The target is an MmcQ-like protein from Bacteroidota. Its site is a mostly helical surface where aromatic and aliphatic side chains lie among acidic residues and lysines.

Target sequence: MEAEEIRNYCLNKKGVTEGFPFDETTLVFKVGGKMFLLMALEKQPLVFSAKNTADYNEELREQYSQISGAYHMNKTHWNSIICEGLKPEFIKKLIDDSYQLVYESLTKKIKLEINK

The binder is an antibody Fv with this starting sequence: VH: EVQLVQSGAEVKKPGSSVKVSCKASGYTSGSYSISWVRQAPGQGLEWMGEINPLSGTTYYAQKFQGRVTITADESTSTAYMELSSLRSEDTAVYYCARGPAYYFGPLDYWGQGTLVTVSS VL: NFMLTQPHSVSESPGKTVTISCTRSSGSSGKLRVQWYQQRPGSAPTTVIYRNNKRPSGVPDRFSGSIDSSSNSASLTISGLKTEDEADYYCQSYVPHDLQMVFGGGTKLTVL

The predicted pose of the binder on its target:
Amino acid sequence: MEAEEIRNYCLNKKGVTEGFPFDETTLVFKVGGKMFLLMALEKQPLVFSAKNTADYNEELREQYSQISGAYHMNKTHWNSIICEGLKPEFIKKLIDDSYQLVYESLTKKIKLEINK
Amino acid sequence: EVQLVQSGAEVKKPGSSVKVSCKASGYTSGSYSISWVRQAPGQGLEWMGEINPLSGTTYYAQKFQGRVTITADESTSTAYMELSSLRSEDTAVYYCARGPAYYFGPLDYWGQGTLVTVSS
Amino acid sequence: NFMLTQPHSVSESPGKTVTISCTRSSGSSGKLRVQWYQQRPGSAPTTVIYRNNKRPSGVPDRFSGSIDSSSNSASLTISGLKTEDEADYYCQSYVPHDLQMVFGGGTKLTVL
């Protein structure tokens, strides 16, 4: 998948905003004000960071050379994913997982505001 | 204690549909997915698909794509599997089973199974 | 998309050791990750090994699992075989990249 496809996939989810909170080249997607995906627009091959459960993150790192602990984030919960060589449907799943985990961490009030 | 309780046995004619329910209790449903696995008489286990009950996200085995629909009602902690265009080879015991919500891991608790018989 | 191949049946005497193989089809990517299930007649399966070699609570230590990466295969080993171990055994794996869960064909263990 290319950067524009990932961006559109993220923006089609409920309550998602995008921005550059850290620098001019790291595009960050948030749900309810919390980050669920960071995409390095300058990197080739394309790389993004996404959240998952600790157990699954360890398993993914063991199975795929494209997947490693995120440099800037809590490595227990965040992976860095190189998109090259991964199927689009697998990339979409990793994005969905991160979105859902972050969404579930939101307060009931924020969840209600997102679903209005 | 974790329990998965399924709806009762059904007898169906070819070409019809069947919908099997799986009521979960004894755990927080959002932490786990529900898989559907079938077993024809004298045959092995065959994964059909799974659902995350909170997100509604589903994954289907290629063999069943287009014929199976898996849904969930979070408010009743119940998952459903509907199989359409039934054939005699769809005669099987259908199980629901619990796995991790975000990956295809071990299925640690299983329902009692639902026998679906397809006969003319 | 891959297949898991198991022997159709194995048999052994009480007190002996049996090994059930599970071979993943060639061309699969990623490290082999295998779960093992026991199914007694008329019952739902139960997990006896997960993540290749780990036992759930309550599973006897005479059940063990292993991986042979060179042959792309997994093994379930049952030592000190008891008549209660007579069951069907299924290996199961997944490849996250394929978004599919796959079962082996099953092995009937007979304890003579």

Numbering runs sequentially along each chain, and binder residues are marked VH or VL. All structures and binding outcomes here are computed, not measured.

At the start, VH Tyr102 and VH Tyr103 of CDR-H3 rest on the target's helices. In CDR-L3, VL Pro96 and VL His97 cover a largely hydrophobic patch around target Tyr64 and Phe90.

Round 1 alters the binder with arginine in place of VH Gly105, in CDR-H3, and its predicted grip on the target loosens greatly. The glycine has no steady target contact, yet the variant cannot be placed reliably on the target. The loop may need glycine's flexibility or small size. The starting sequence remains the working design.

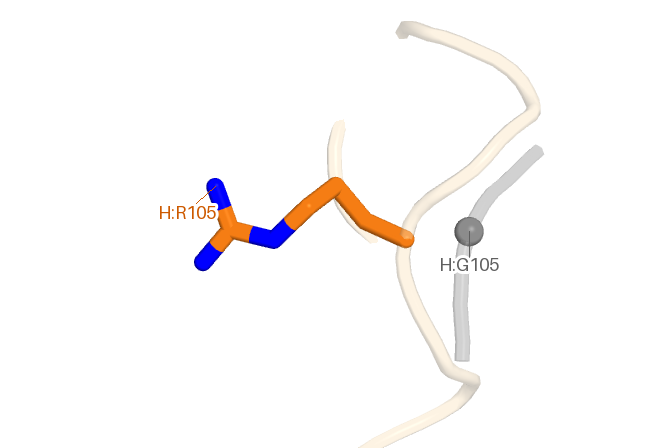
Arginine in place of VH Gly105, with no target residue near enough to draw; close-ups show old side chains in gray, new ones in orange and target residues in blue. Throughout, dashed lines are the polar contacts of just the one model drawn; the discussion ignores those that don't recur across predictions.

In round 2, grafting tryptophan in place of VL Tyr94 and valine in place of VL Leu99 onto the working design weakens its modelled hold severely. In CDR-L3, the tyrosine hydrogen-bonds to target Glu59, and the leucine lies against target Glu89 and Lys93. No dependable bound structure emerges for the variant. Tryptophan lacks the hydroxyl and valine has less reach, so either could be responsible. Both are dropped.

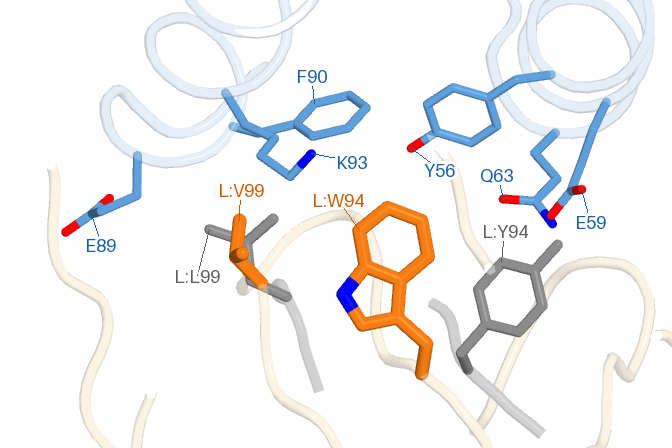
Tryptophan in place of VL Tyr94 and valine in place of VL Leu99, with target Glu59, Glu89 and Lys93.

Were the binder to take on asparagine in place of VH Tyr102, as in round 3, the expected result would be weaker binding. The tyrosine ring lies on target Asp97, Gln100 and Leu101. Asparagine keeps the backbone hydrogen bond to target Lys93 and adds one to target Asn52, but leaves Gln100 and Leu101. VL Pro96 also loses target Tyr56 and Leu60. New polar contacts apparently cannot replace the lost packing, and tyrosine stays.

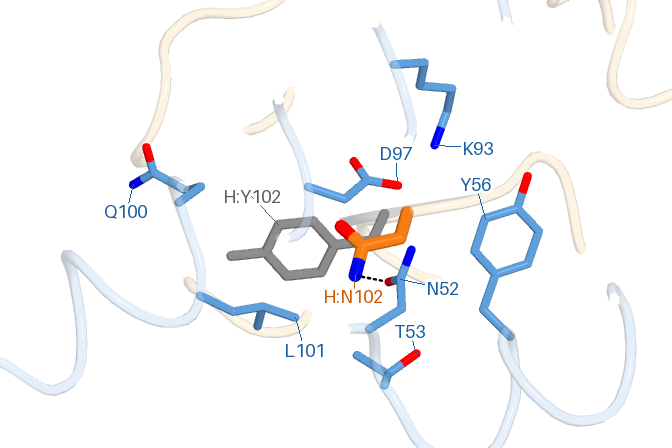
Asparagine in place of VH Tyr102, with target Asn52, Asp97, Gln100 and Leu101.

In round 4, tryptophan in place of VH Phe104 is predicted to leave the binder holding the target far less tightly. This CDR-H3 phenylalanine only grazes target Lys93, and the variant has no trustworthy placement, so contacts explain little. The larger ring may disturb the loop, and it is not kept.

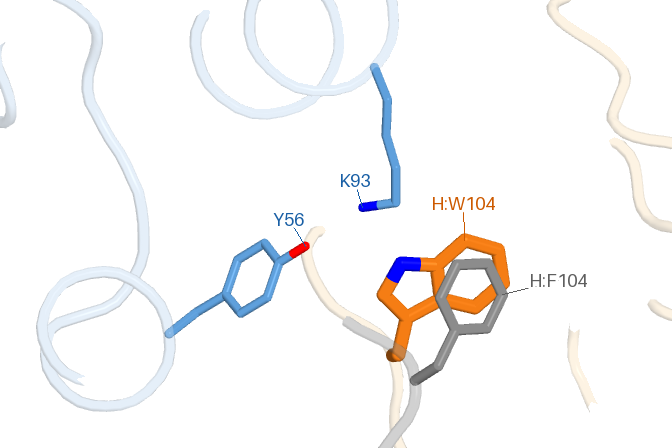
Tryptophan in place of VH Phe104, with target Tyr56 and Lys93.

The changes of round 5, histidine in place of VH Tyr102 and glutamate in place of VL Leu99, badly compromise computed affinity. The complex cannot be modelled with confidence. Histidine offers a smaller ring to target Gln100 and Leu101, while glutamate would bring negative charge beside target Glu89. Their effects cannot be separated, and neither carries forward.

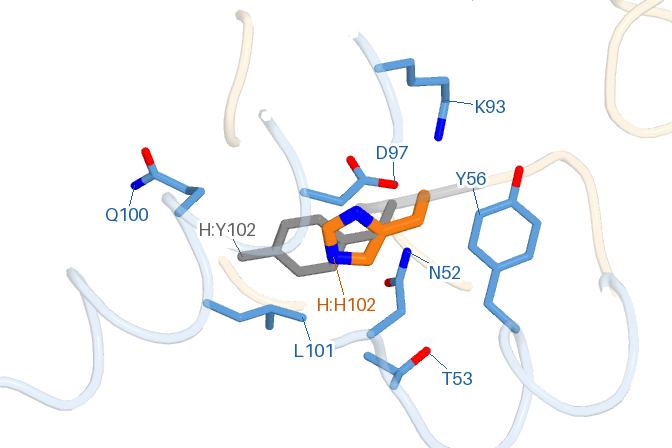
Histidine in place of VH Tyr102, with target Lys93, Asp97, Gln100 and Leu101.

If the binder takes asparagine in place of VH Tyr103 and methionine in place of VL His97, as in round 6, its complex is predicted to form much more readily. Asparagine still touches target Tyr56. Methionine gives up a hydrogen bond to the backbone of target Lys87, but keeps its own backbone bond to target Tyr64 and the packing against target Tyr64, Leu86, Lys87 and Phe90. VL Arg51 also gains contact with target Asp55. A flexible nonpolar side chain may suit the patch better than histidine, though this round isolates neither change. Both enter the working design.

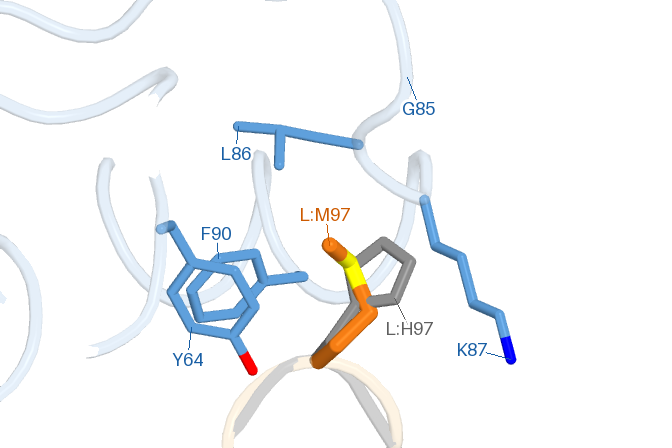
Methionine in place of VL His97, with target Tyr64, Leu86, Lys87 and Phe90.

Round 7 alters the binder with aspartate in place of VL Met97, and the modelled grip loosens. Aspartate adds a hydrogen bond to target Tyr64 but loses touch with target Leu86. Holding a charge against this nonpolar patch probably costs more than the bond returns, so methionine stays.

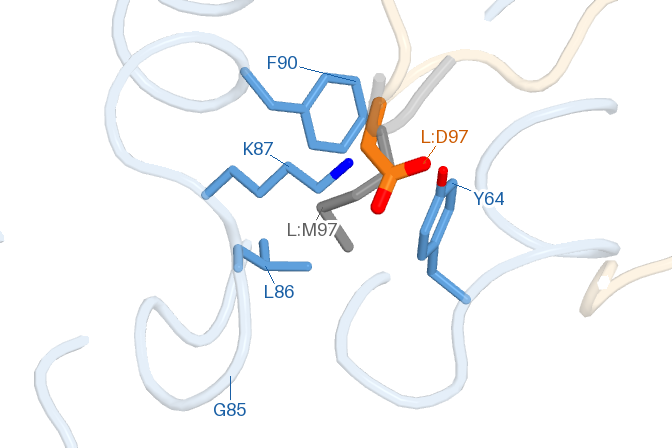
Aspartate in place of VL Met97, with target Tyr64, Leu86, Lys87 and Phe90.

In round 8, grafting leucine in place of VH Ser55 onto the working design improves its predicted grip. The CDR-H2 serine only brushes target Gln100, whereas leucine settles against target Asp96 and Tyr99. Its neighbours join in: VH Asn52 hydrogen-bonds to target Gln100, and VH Leu54 meets target Gln100 and Tyr103. The larger nonpolar side chain seems to seat the loop on this helix, and it is kept.

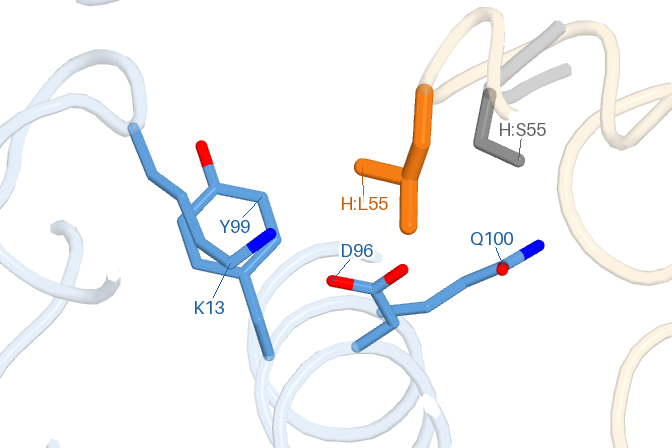
Leucine in place of VH Ser55, with target Asp96, Tyr99 and Gln100.

Were the binder to take on aspartate in place of VH Ser31, as in round 9, predicted binding would stay about the same. The CDR-H1 serine scarcely reaches target Gln100 and Glu104, and aspartate puts a like charge near Glu104. VH Tyr102 gains a hydrogen bond to that glutamate, while VH Ala101 loses a backbone bond to target Lys93. These shifts may cancel, and serine remains.

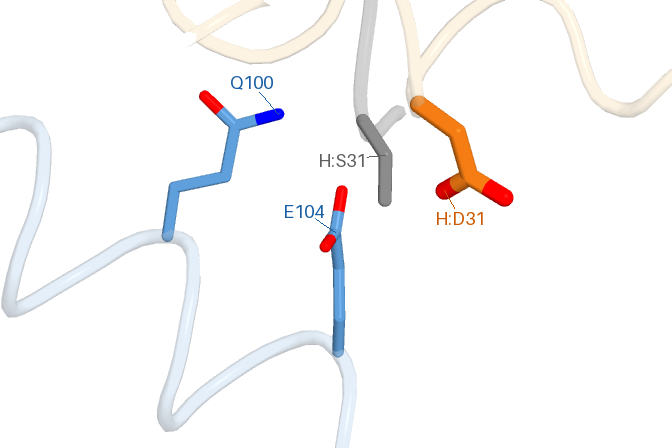
Aspartate in place of VH Ser31, with target Gln100 and Glu104.

In round 10, isoleucine in place of VH Leu55, phenylalanine in place of VL Met97 and serine in place of VL Asp98 are expected to leave binding far weaker. Isoleucine keeps leucine's partners. Phenylalanine loses the backbone bond to target Tyr64 and the contacts with target Lys87 and Phe90, and serine forfeits a salt bridge to Lys87. Hydrogen bonds to target Lys93 and Glu59 disappear elsewhere. The losses point toward CDR-L3 without proving it, and all three changes are dropped.

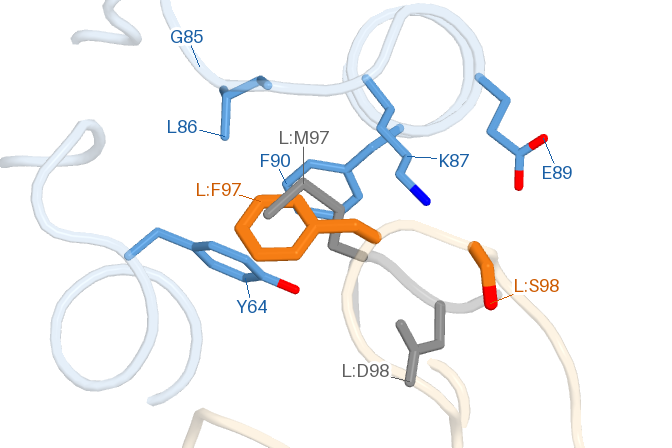
Phenylalanine in place of VL Met97 and serine in place of VL Asp98, with target Tyr64, Leu86, Lys87 and Phe90.

The change of round 11, glycine in place of VH Tyr102, compromises predicted affinity. In the working design, the tyrosine spans target Thr53, Asp97, Gln100 and Leu101, while glycine makes only glancing contacts. As with asparagine, the missing ring surface is the likely cost, and tyrosine is retained.

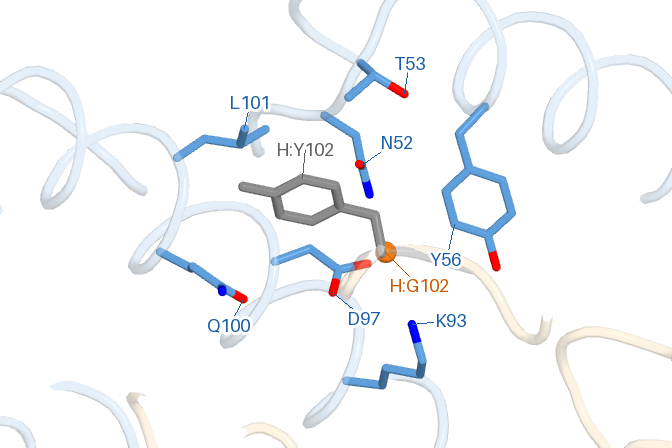
Glycine in place of VH Tyr102, with target Thr53, Asp97, Gln100 and Leu101.

If the binder takes histidine in place of VH Tyr59 and arginine in place of VL Leu99, as in round 12, its complex is expected to form less readily. The CDR-H2 tyrosine leans on target Lys93, while histidine finds no lasting partner. Arginine keeps target Glu89 and Lys93 but loses Phe90. VH Tyr102 also loses its backbone bond to Lys93, so a poorer fit around that lysine may contribute. Neither change is kept.

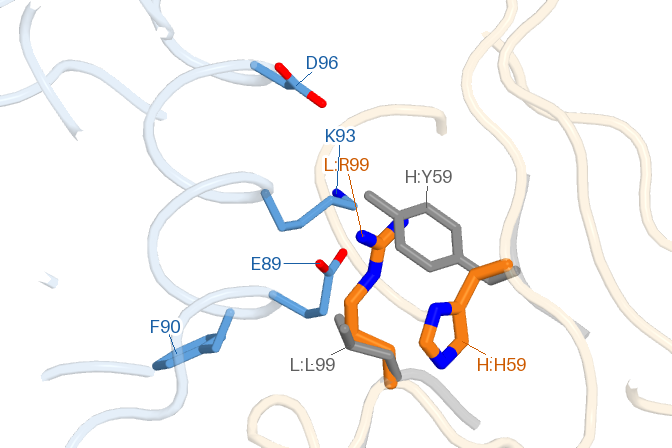
Histidine in place of VH Tyr59 and arginine in place of VL Leu99, with target Glu89, Phe90 and Lys93.

Round 13 alters the binder with glycine in place of VH Tyr102 and histidine in place of VL Met97, and the computed grip loosens sharply. The tyrosine's packing vanishes, histidine misses target Leu86, and VL Pro96 loses target Leu60 and Gln63. The drop exceeds that for glycine alone, which suggests that methionine itself contributes. The working design stands.

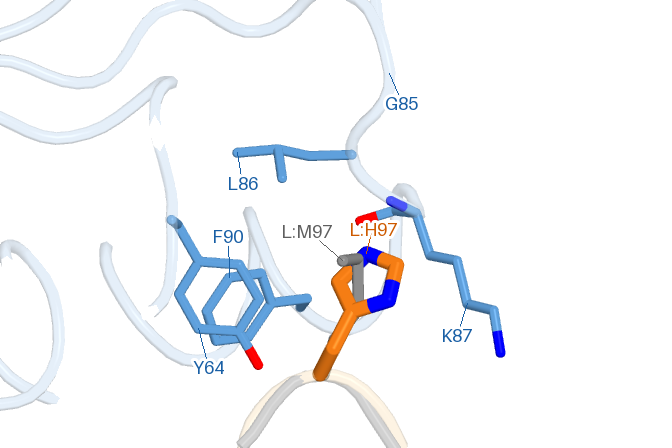
Histidine in place of VL Met97, with target Tyr64, Leu86, Lys87 and Phe90.

In round 14, grafting phenylalanine in place of VH Ser29, tyrosine in place of VH Asn103 and asparagine in place of VL Lys31 onto the working design improves its modelled grip. VH position 29, in CDR-H1, has no steady target contact either way, and the tyrosine touches target Tyr56 as its predecessor does. In CDR-L1, the lysine only skims target Glu62 and Gln63, whereas asparagine lies against Glu62 and hydrogen-bonds to it. Elsewhere, VH Tyr102 gains a bond to target Glu104 and VH Ala101 loses one to target Lys93. The new bonds may help, but no single change can take the credit. All three are kept.

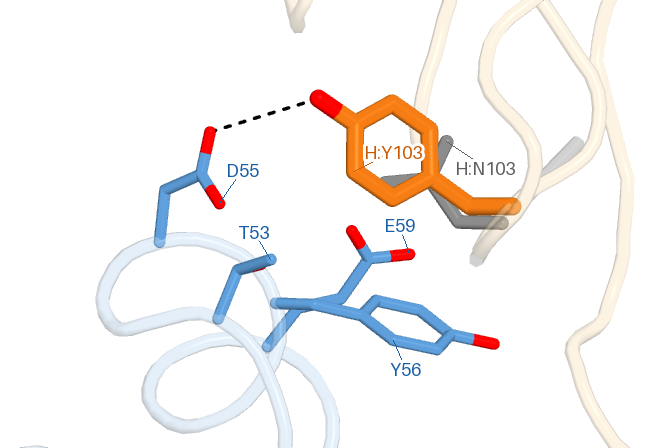
Tyrosine in place of VH Asn103, with target Thr53, Asp55, Tyr56 and Glu59.

This variant ranks best overall and is predicted to bind far better than the start. It differs by VH Phe29, VH Leu55, VL Asn31 and VL Met97, with VH position 103 back at tyrosine.

Final sequence: VH: EVQLVQSGAEVKKPGSSVKVSCKASGYTFGSYSISWVRQAPGQGLEWMGEINPLLGTTYYAQKFQGRVTITADESTSTAYMELSSLRSEDTAVYYCARGPAYYFGPLDYWGQGTLVTVSS VL: NFMLTQPHSVSESPGKTVTISCTRSSGSSGNLRVQWYQQRPGSAPTTVIYRNNKRPSGVPDRFSGSIDSSSNSASLTISGLKTEDEADYYCQSYVPMDLQMVFGGGTKLTVL

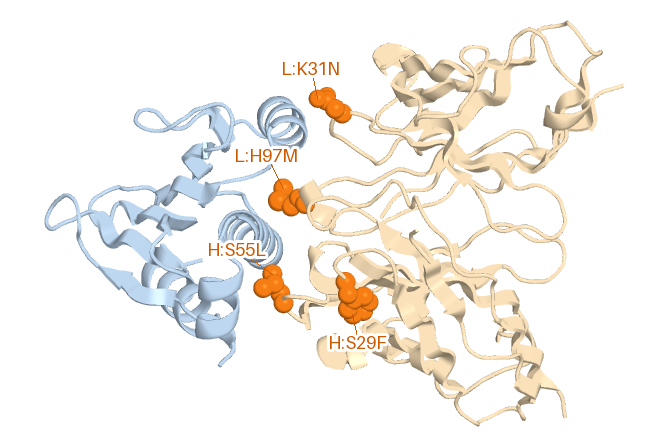
The whole final complex, with the target in pale blue, the binder in pale orange and side chains that differ from the start as orange spheres.

The predictions favor an interface carried by three areas of packing: tyrosine at VH 102 across target Asp97, Gln100 and Leu101; proline at VL 96 and flexible, nonpolar methionine at VL 97 around target Tyr64 and Phe90; and leucine at VH 55 against target Asp96 and Tyr99. The best design also holds target Lys93 with VH Tyr59 and VL Leu99, and offers neutral hydrogen-bond donors, VL Tyr94 and VL Asn31, to target Glu59 and Glu62, although those four positions are varied only in combination. Either tyrosine or asparagine at VH 103 reaches target Tyr56.

The predictions disfavor small side chains at VH 102 and negative charge at VL 97, even when a hydrogen bond comes with them. They also weigh against extra bulk at VH Phe104 and VH Gly105, which seem to matter despite making little contact with the target.